# A helical minibinder against a Burkholderiales oxidoreductase-like domain

The surface this binder covers is one face of a long helix and the loops beside it, a mixture of small, aromatic and charged residues. It belongs to an oxidoreductase-like domain-containing protein from Burkholderiales.

Target sequence: MHEESQNKLPTNAEQARQWIADLLGQLAQRGMSFRNPPEEPTSCCGRGCNGCVWEGYLGAAGYWCEQVREILLNKSQA

Starting minibinder, 85 residues: SLILEKFRRIFRRIIARGGLEGLPEEVKKQMFMALKLLLRSPEAVEEIIRKGDKERFRRKMEAMVKFNPEAREDLEMVYRAIFGD

Here is the predicted structure of the unmutated complex.
Amino acid sequence: MHEESQNKLPTNAEQARQWIADLLGQLAQRGMSFRNPPEEPTSCCGRGCNGCVWEGYLGAAGYWCEQVREILLNKSQA
Amino acid sequence: SLILEKFRRIFRRIIARGGLEGLPEEVKKQMFMALKLLLRSPEAVEEIIRKGDKERFRRKMEAMVKFNPEAREDLEMVYRAIFGD
């Protein structure tokens, strides 16, 4: 799959968990370390706490995932 | 994709506006990645730039940084490039 193309954010917490778990597994498989993924919020779901708690988390999770993907790509080239 | 191309075009303008062409490519890549994931659409980026909406940018930045402090440095550079502060 060449055209990943989309700088996708996970659309919900379940997807974020799946992506993070997969990328952690890939890091471990290569003996690489990286900072911990962001922790899920445990409150304000659907309450309208400006909505940014979940938005912030999903953005942070996506950013973490993209950084890991970059690390894995650079390493695989070598 | 057309969406990614719009993001790249906007980001290039931000870099030029802030005079940041000389930054290492890795740094610019991280800034670009952080910006895309902060605002999620090229239209949101355009609107913030056009309106000079510092408050909305900083609010979104603070929400994301709460969960990933490493993003602060990249986003602060983007902020300064857009707003000149």

Nothing here is measured in a lab: structures and outcomes alike are computed predictions. Each variant makes one replacement in the baseline, meaning the best design so far, and is compared with it.

## Helix 4 and the wider binder surface

For the F67L variant, predicted affinity for the target falls relative to the starting design. Binder Phe67, in helix 4, trades its flat aromatic ring for a smaller, branched side chain. Neither design is placed reliably on the target, so no particular contact accounts for the loss. Since leucine is also hydrophobic, that property alone appears to be insufficient.

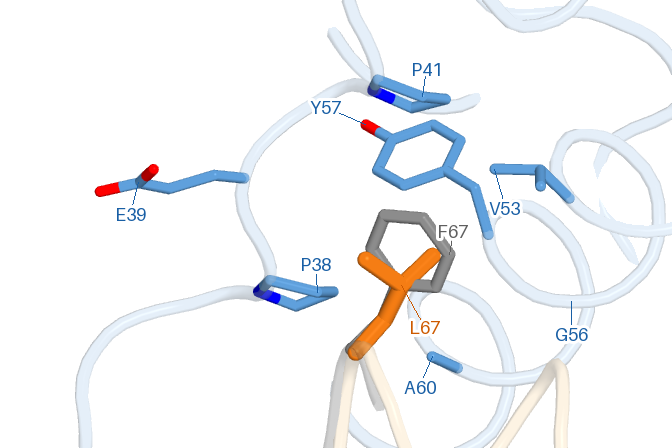
F67L is shown near target Pro41, Val53 and Tyr57, with the old side chain gray, the new one orange and target residues blue. These views use one predicted model apiece and draw its polar contacts as dashes; the discussion ignores those that don't recur across predictions.

Set against the baseline, the L4E variant is predicted to bind more weakly. Binder Leu4, early in helix 1, goes from hydrophobic to negatively charged. The docking is uncertain before and after, leaving open whether the cost arises at the interface or within the binder's own fold.

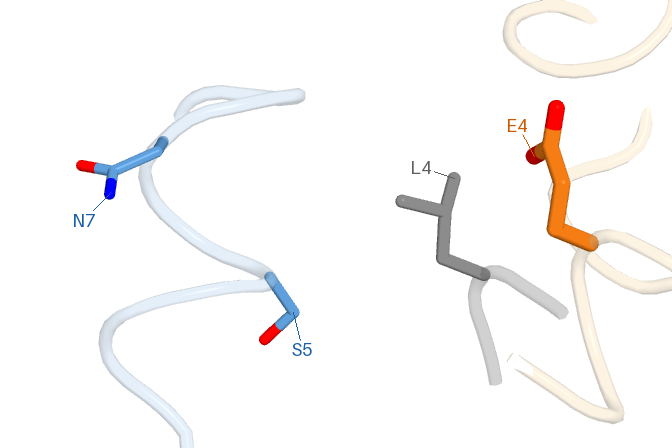
L4E is shown with target Ser5 and Asn7.

With F67N present, the binder's hold on the target is expected to loosen. Asparagine puts a short, polar amide in place of the helix 4 ring. There are no dependable contacts to compare, but the loss of nonpolar surface is a plausible cost.

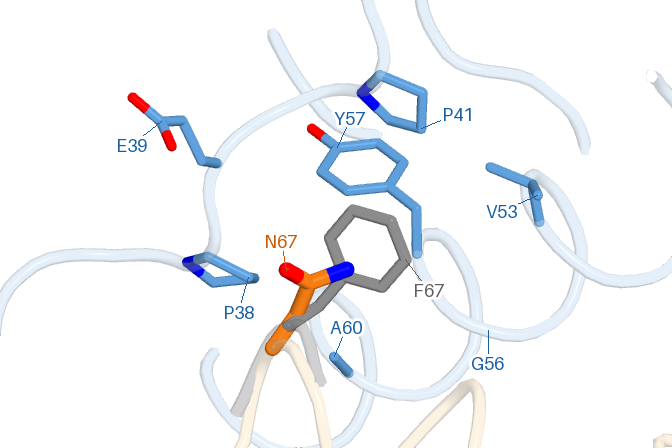
F67N appears beside target Pro41, Gly56 and Tyr57.

For the E70N variant, computed affinity stays about level with the baseline. Binder Glu70, near the start of helix 5, loses its charge and some length. The binding arrangement remains unresolved, so the result suggests only that this charge matters little in the present background. The replacement is not kept.

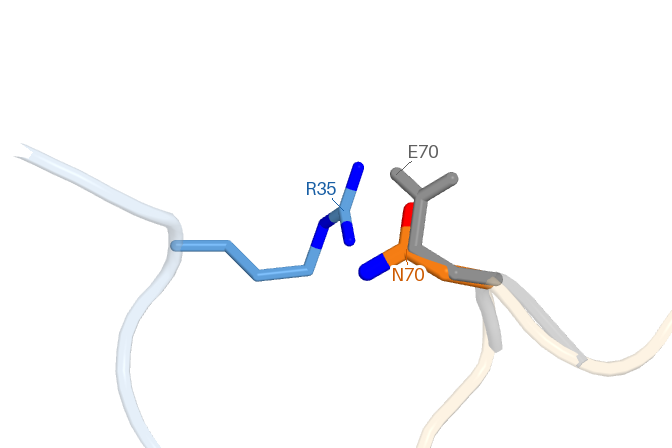
E70N is drawn with target Arg35.

The F67H variant, compared with the baseline, is modelled as the weaker binder. Histidine keeps an aromatic ring in helix 4, although a smaller and more polar one. Without a trustworthy complex, the cautious inference is that the position asks for more than a flat shape.

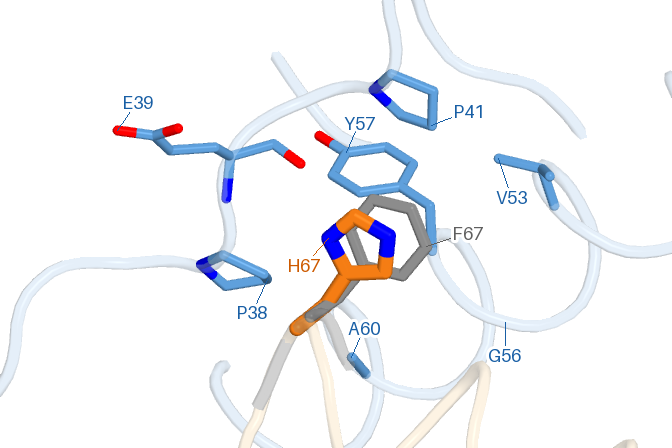
F67H is shown among target Pro38, Pro41, Val53 and Tyr57.

Once M64V is introduced, the predicted hold on the target loosens. Binder Met64 lies about a turn before Phe67 on helix 4. Valine has less reach than methionine and branches next to the backbone, which helices tend to disfavor. Either could matter, and the binder's placement is too uncertain to decide.

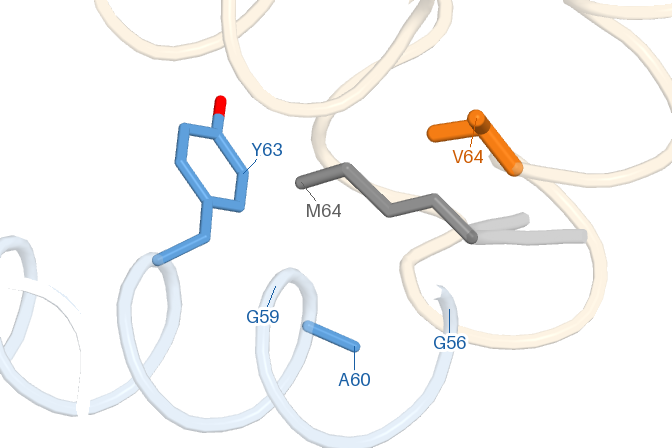
M64V appears with target Gly56, Gly59, Ala60 and Tyr63.

For the F67E variant, modelled affinity drops below that of the baseline. Glutamate brings a charge to this helix 4 position, and charges are costly to bury without a partner. That would matter if the original ring lies against a nonpolar surface, although neither structure is reliable enough to show it.

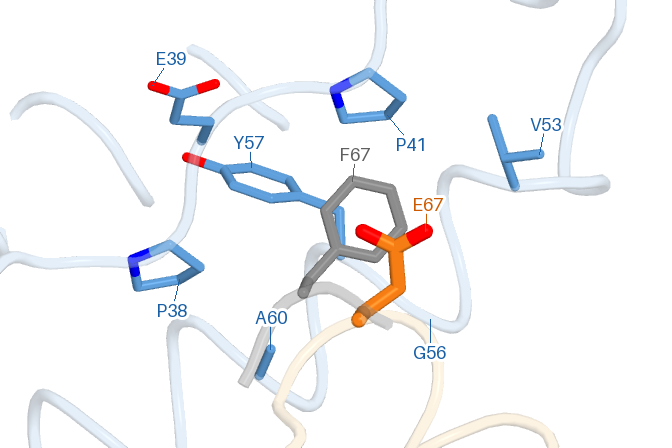
F67E is drawn near target Glu39, Pro41, Val53 and Tyr57.

Next to the baseline, the F67A variant is predicted to bind less tightly. Alanine removes the ring while suiting a helix well, so poor helix formation is an unlikely cause. Contacts again cannot be assigned, but the leucine, asparagine, histidine, glutamate and alanine results together suggest a need for a large, nonpolar ring.

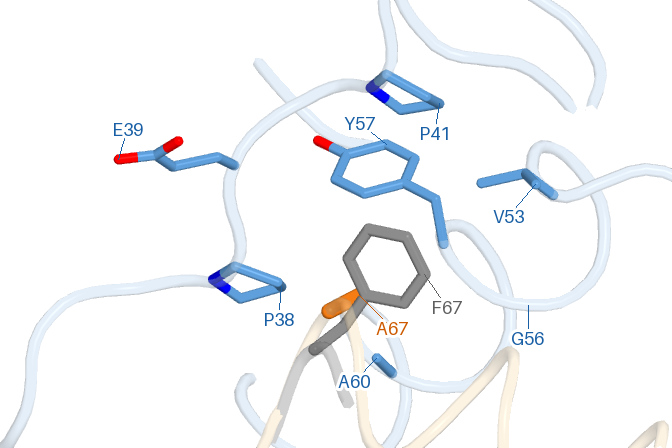
F67A is shown with target Pro41, Val53, Gly56 and Tyr57.

With K28R in place, the binder's grip is expected to stay much the same. Binder Lys28, in helix 2, exchanges its amine for a broader guanidinium group and remains positive. Neither design settles convincingly on the target, though a small effect fits such a conservative replacement. The baseline keeps lysine.

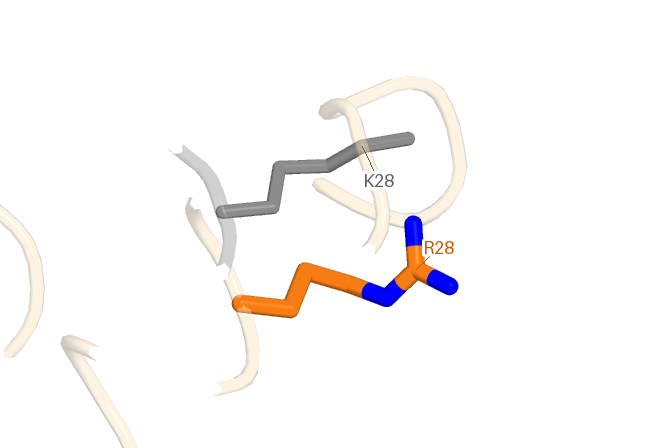
K28R is shown with no target residue close enough to be drawn.

For the R40E variant, predicted affinity declines from the baseline. The replacement reverses the charge of binder Arg40, in the loop after helix 2. An unfavorable encounter with acidic target residues is one possibility, but the uncertain docking cannot confirm it.

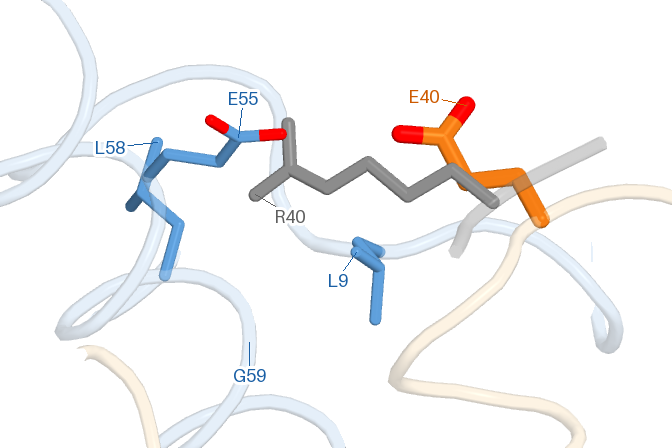
R40E appears with target Leu9, Glu55, Leu58 and Gly59.

Between the M64Q variant and the baseline, the variant is computed to bind more weakly. Glutamine roughly matches methionine in length but ends in a polar amide. No reliable contacts are available, yet this result and the valine one suggest that this helix 4 position needs both reach and hydrophobicity. The starting design is still the baseline.

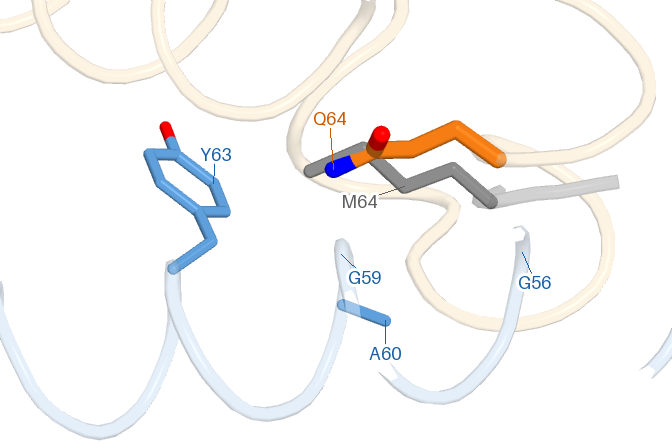
M64Q is drawn beside target Gly59, Ala60 and Tyr63.

## Helix 5 and the loop leading into it

With N68D present, the binder's hold on the target is predicted to tighten greatly. Binder Asn68 sits in the loop between helices 4 and 5, and its contacts in the baseline cannot be assigned. The variant adopts a well-defined position in which Asp68 forms a salt bridge with target Arg35 and rests against target Ala60.

Asparagine and aspartate are nearly identical in size, so the negative charge is the likely source of the gain. Pairing it with an arginine may help fix the binder in one orientation. This variant becomes the baseline.

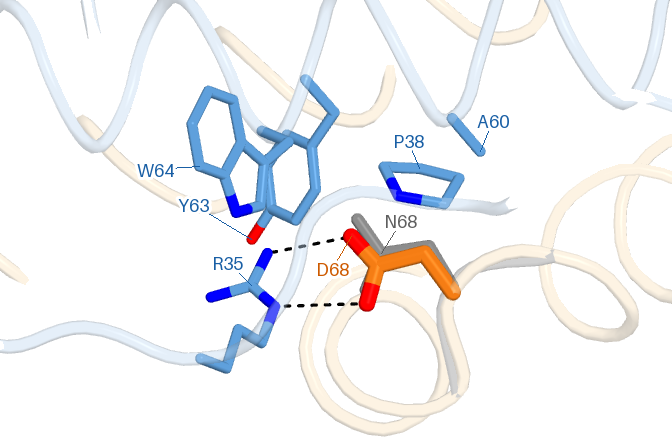
N68D is shown with target Arg35, Pro38, Ala60 and Tyr63.

For the D74P variant, predicted affinity rises above the new baseline. Binder Asp74, in helix 5, makes a hydrogen bond to target Tyr63, whereas proline only grazes that residue. Binder Gln30 meanwhile gains a hydrogen bond to the same tyrosine, which therefore still has a polar partner.

Proline often disturbs helices because it lacks a backbone amide hydrogen. Here its rigidity, or the removal of a charge beside the aromatic ring, may allow a better fit. D74P is carried forward with N68D.

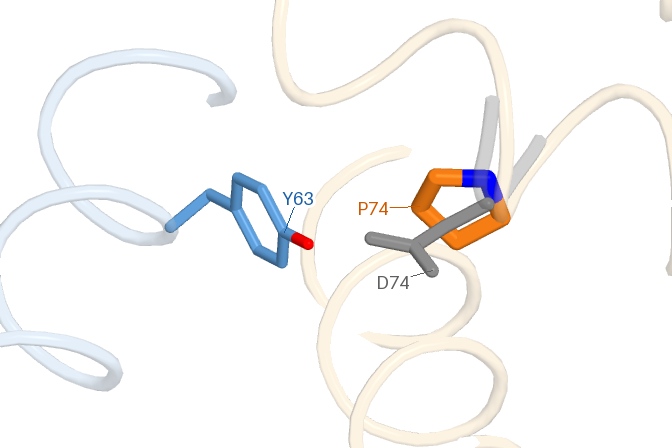
D74P appears next to target Tyr63.

## Helix 2 and the loop that follows

Weighed against the baseline, the R40F variant is expected to bind more weakly. Binder Arg40 lies against target Leu9 and donates a hydrogen bond to the backbone of target Pro10. Phenylalanine still meets Leu9 and also touches target Glu55, but it cannot make the hydrogen bond, and it offers that acidic residue no complementary charge. Glutamate likewise lacks a donor and a positive charge, so both results suggest that arginine's polar tip is useful. Arg40 stays.

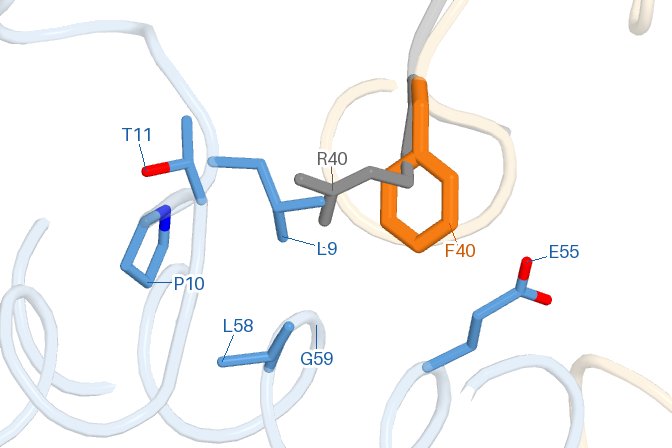
R40F is drawn with target Leu9, Pro10, Thr11 and Glu55.

When K36S is present, the modelled hold on the target is about unchanged. Binder Lys36, in helix 2, forms a salt bridge with target Glu66, while the short serine makes no lasting contact with the target.

Other contacts shift as well. Binder Met33 now meets target Gln67, binder Leu37 reaches target Lys8, and binder Arg40 exchanges its hydrogen bond to target Pro10 for a salt bridge with target Glu55. These gains may offset the losses, or the original bridge may be worth little, as is common for charge pairs exposed to water. The baseline retains Lys36.

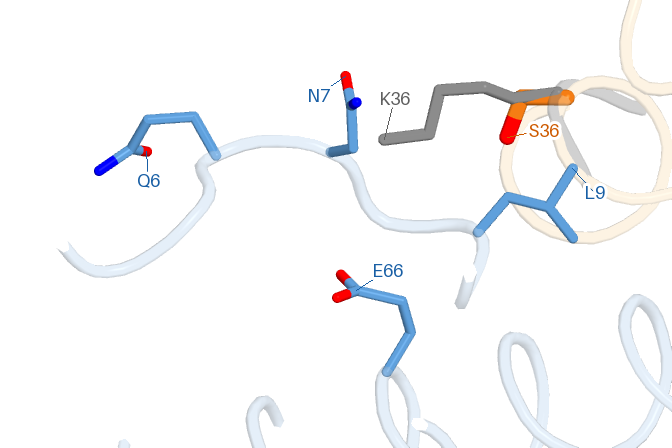
K36S is shown with target Gln6, Asn7, Leu9 and Glu66.

For the L37A variant, computed affinity increases over the baseline. Binder Leu37, in helix 2, contacts target Leu9, Gly59, Gly62 and Tyr63. Alanine keeps only the contacts with Gly59 and Tyr63, and binder Met33 comes to rest against target Gln67.

Glycine has no side chain, so this stretch of the target helix lets another helix approach closely. Leucine may act as a spacer where alanine permits a snugger fit, which would explain how touching less of the target can help. L37A joins the baseline.

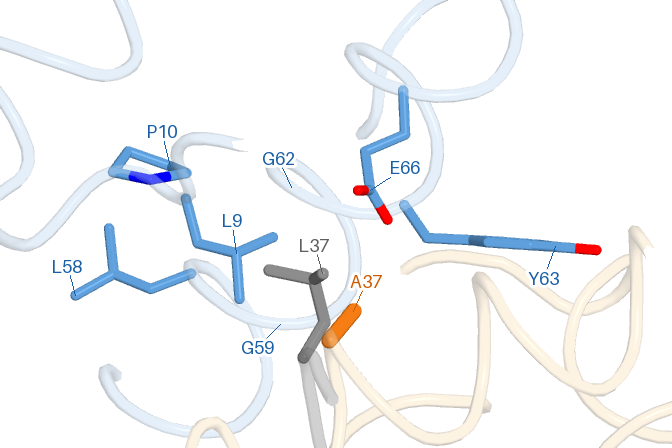
L37A appears among target Leu9, Gly59, Gly62 and Tyr63.

## The amino terminus and the start of helix 5

Compared with the baseline, the S1V variant has weaker predicted binding. Binder Ser1, at the very start of the chain, only brushes target Glu3, and valine finds no consistent partner. A polar residue generally suits an exposed terminus, but so faint a contact does not really explain the result. Serine is retained.

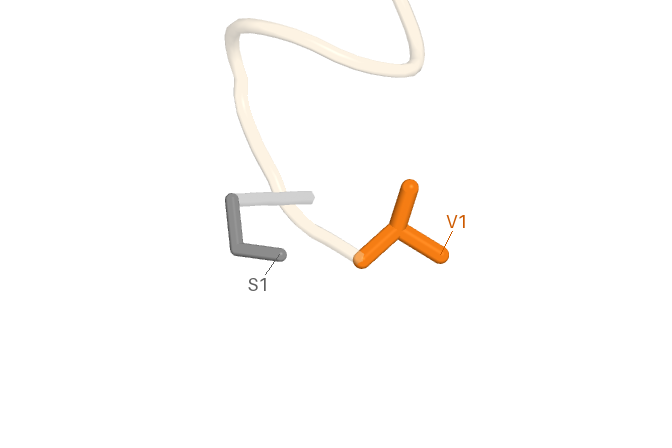
S1V is shown with the old binder laid onto the new pose and no target residue near enough to be drawn.

With A71Y in place, the binder's hold is predicted to loosen sharply. Binder Ala71, in helix 5, sits against target Tyr63. The new tyrosine touches target Gly59, Ala60 and Tyr63 and adds hydrogen bonding to the target backbone.

The added contacts do not by themselves explain the loss. A likely reading is that a bulky ring, in a space suited to a methyl group, strains the surrounding fit. Ala71 stays.

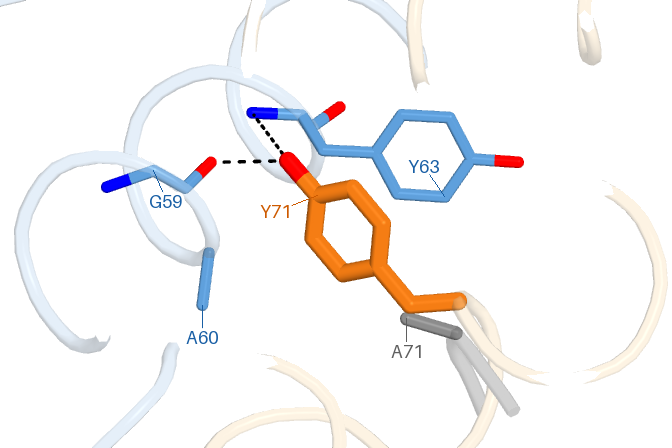
A71Y is drawn with target Gly59, Ala60 and Tyr63.

## The interface as a whole

The best design combines L37A, N68D and D74P. It is predicted to bind far better than the starting design, with a confidently modelled interface.

Final sequence: SLILEKFRRIFRRIIARGGLEGLPEEVKKQMFMALKALLRSPEAVEEIIRKGDKERFRRKMEAMVKFDPEAREPLEMVYRAIFGD

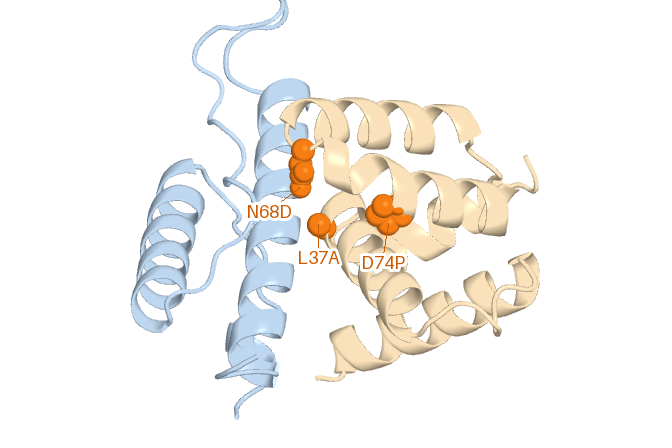
The final complex is shown with the target pale blue, the binder pale orange and the side chains changed by L37A, N68D and D74P as orange spheres.

At the center, the predictions favor close nonpolar packing over target Gly59, Ala60 and Tyr63. Binder Met33, Ala34, Ala37, Met64 and Ala71 all meet that tyrosine. Small side chains are preferred at positions 37 and 71, while position 64 favors methionine, which also spans Gly59 and Ala60. Binder Phe67 lies against target Pro41, Val53, Gly56 and Tyr57, a largely nonpolar patch that plausibly explains the preference for its ring. The evidence at positions 64 and 67 is less direct, since their replacements all come from designs with uncertain docking.

Around this center, the predictions favor a short acidic side chain at binder position 68 to pair with target Arg35, arginine at position 40 to reach the backbone of target Pro10, and proline over aspartate at position 74. Binder Lys29 and Lys36 pair with target Glu70 and Glu66 respectively, although the former is untested and the latter appears dispensable.

The predictions argue against bulk at binder positions 37 and 71, smaller or more polar side chains at 64 and 67, and an acidic or purely hydrophobic residue at 40. They favor a binder that lies close along the target helix, covers the neighboring nonpolar patch with a ring, and places a negative charge beside target Arg35.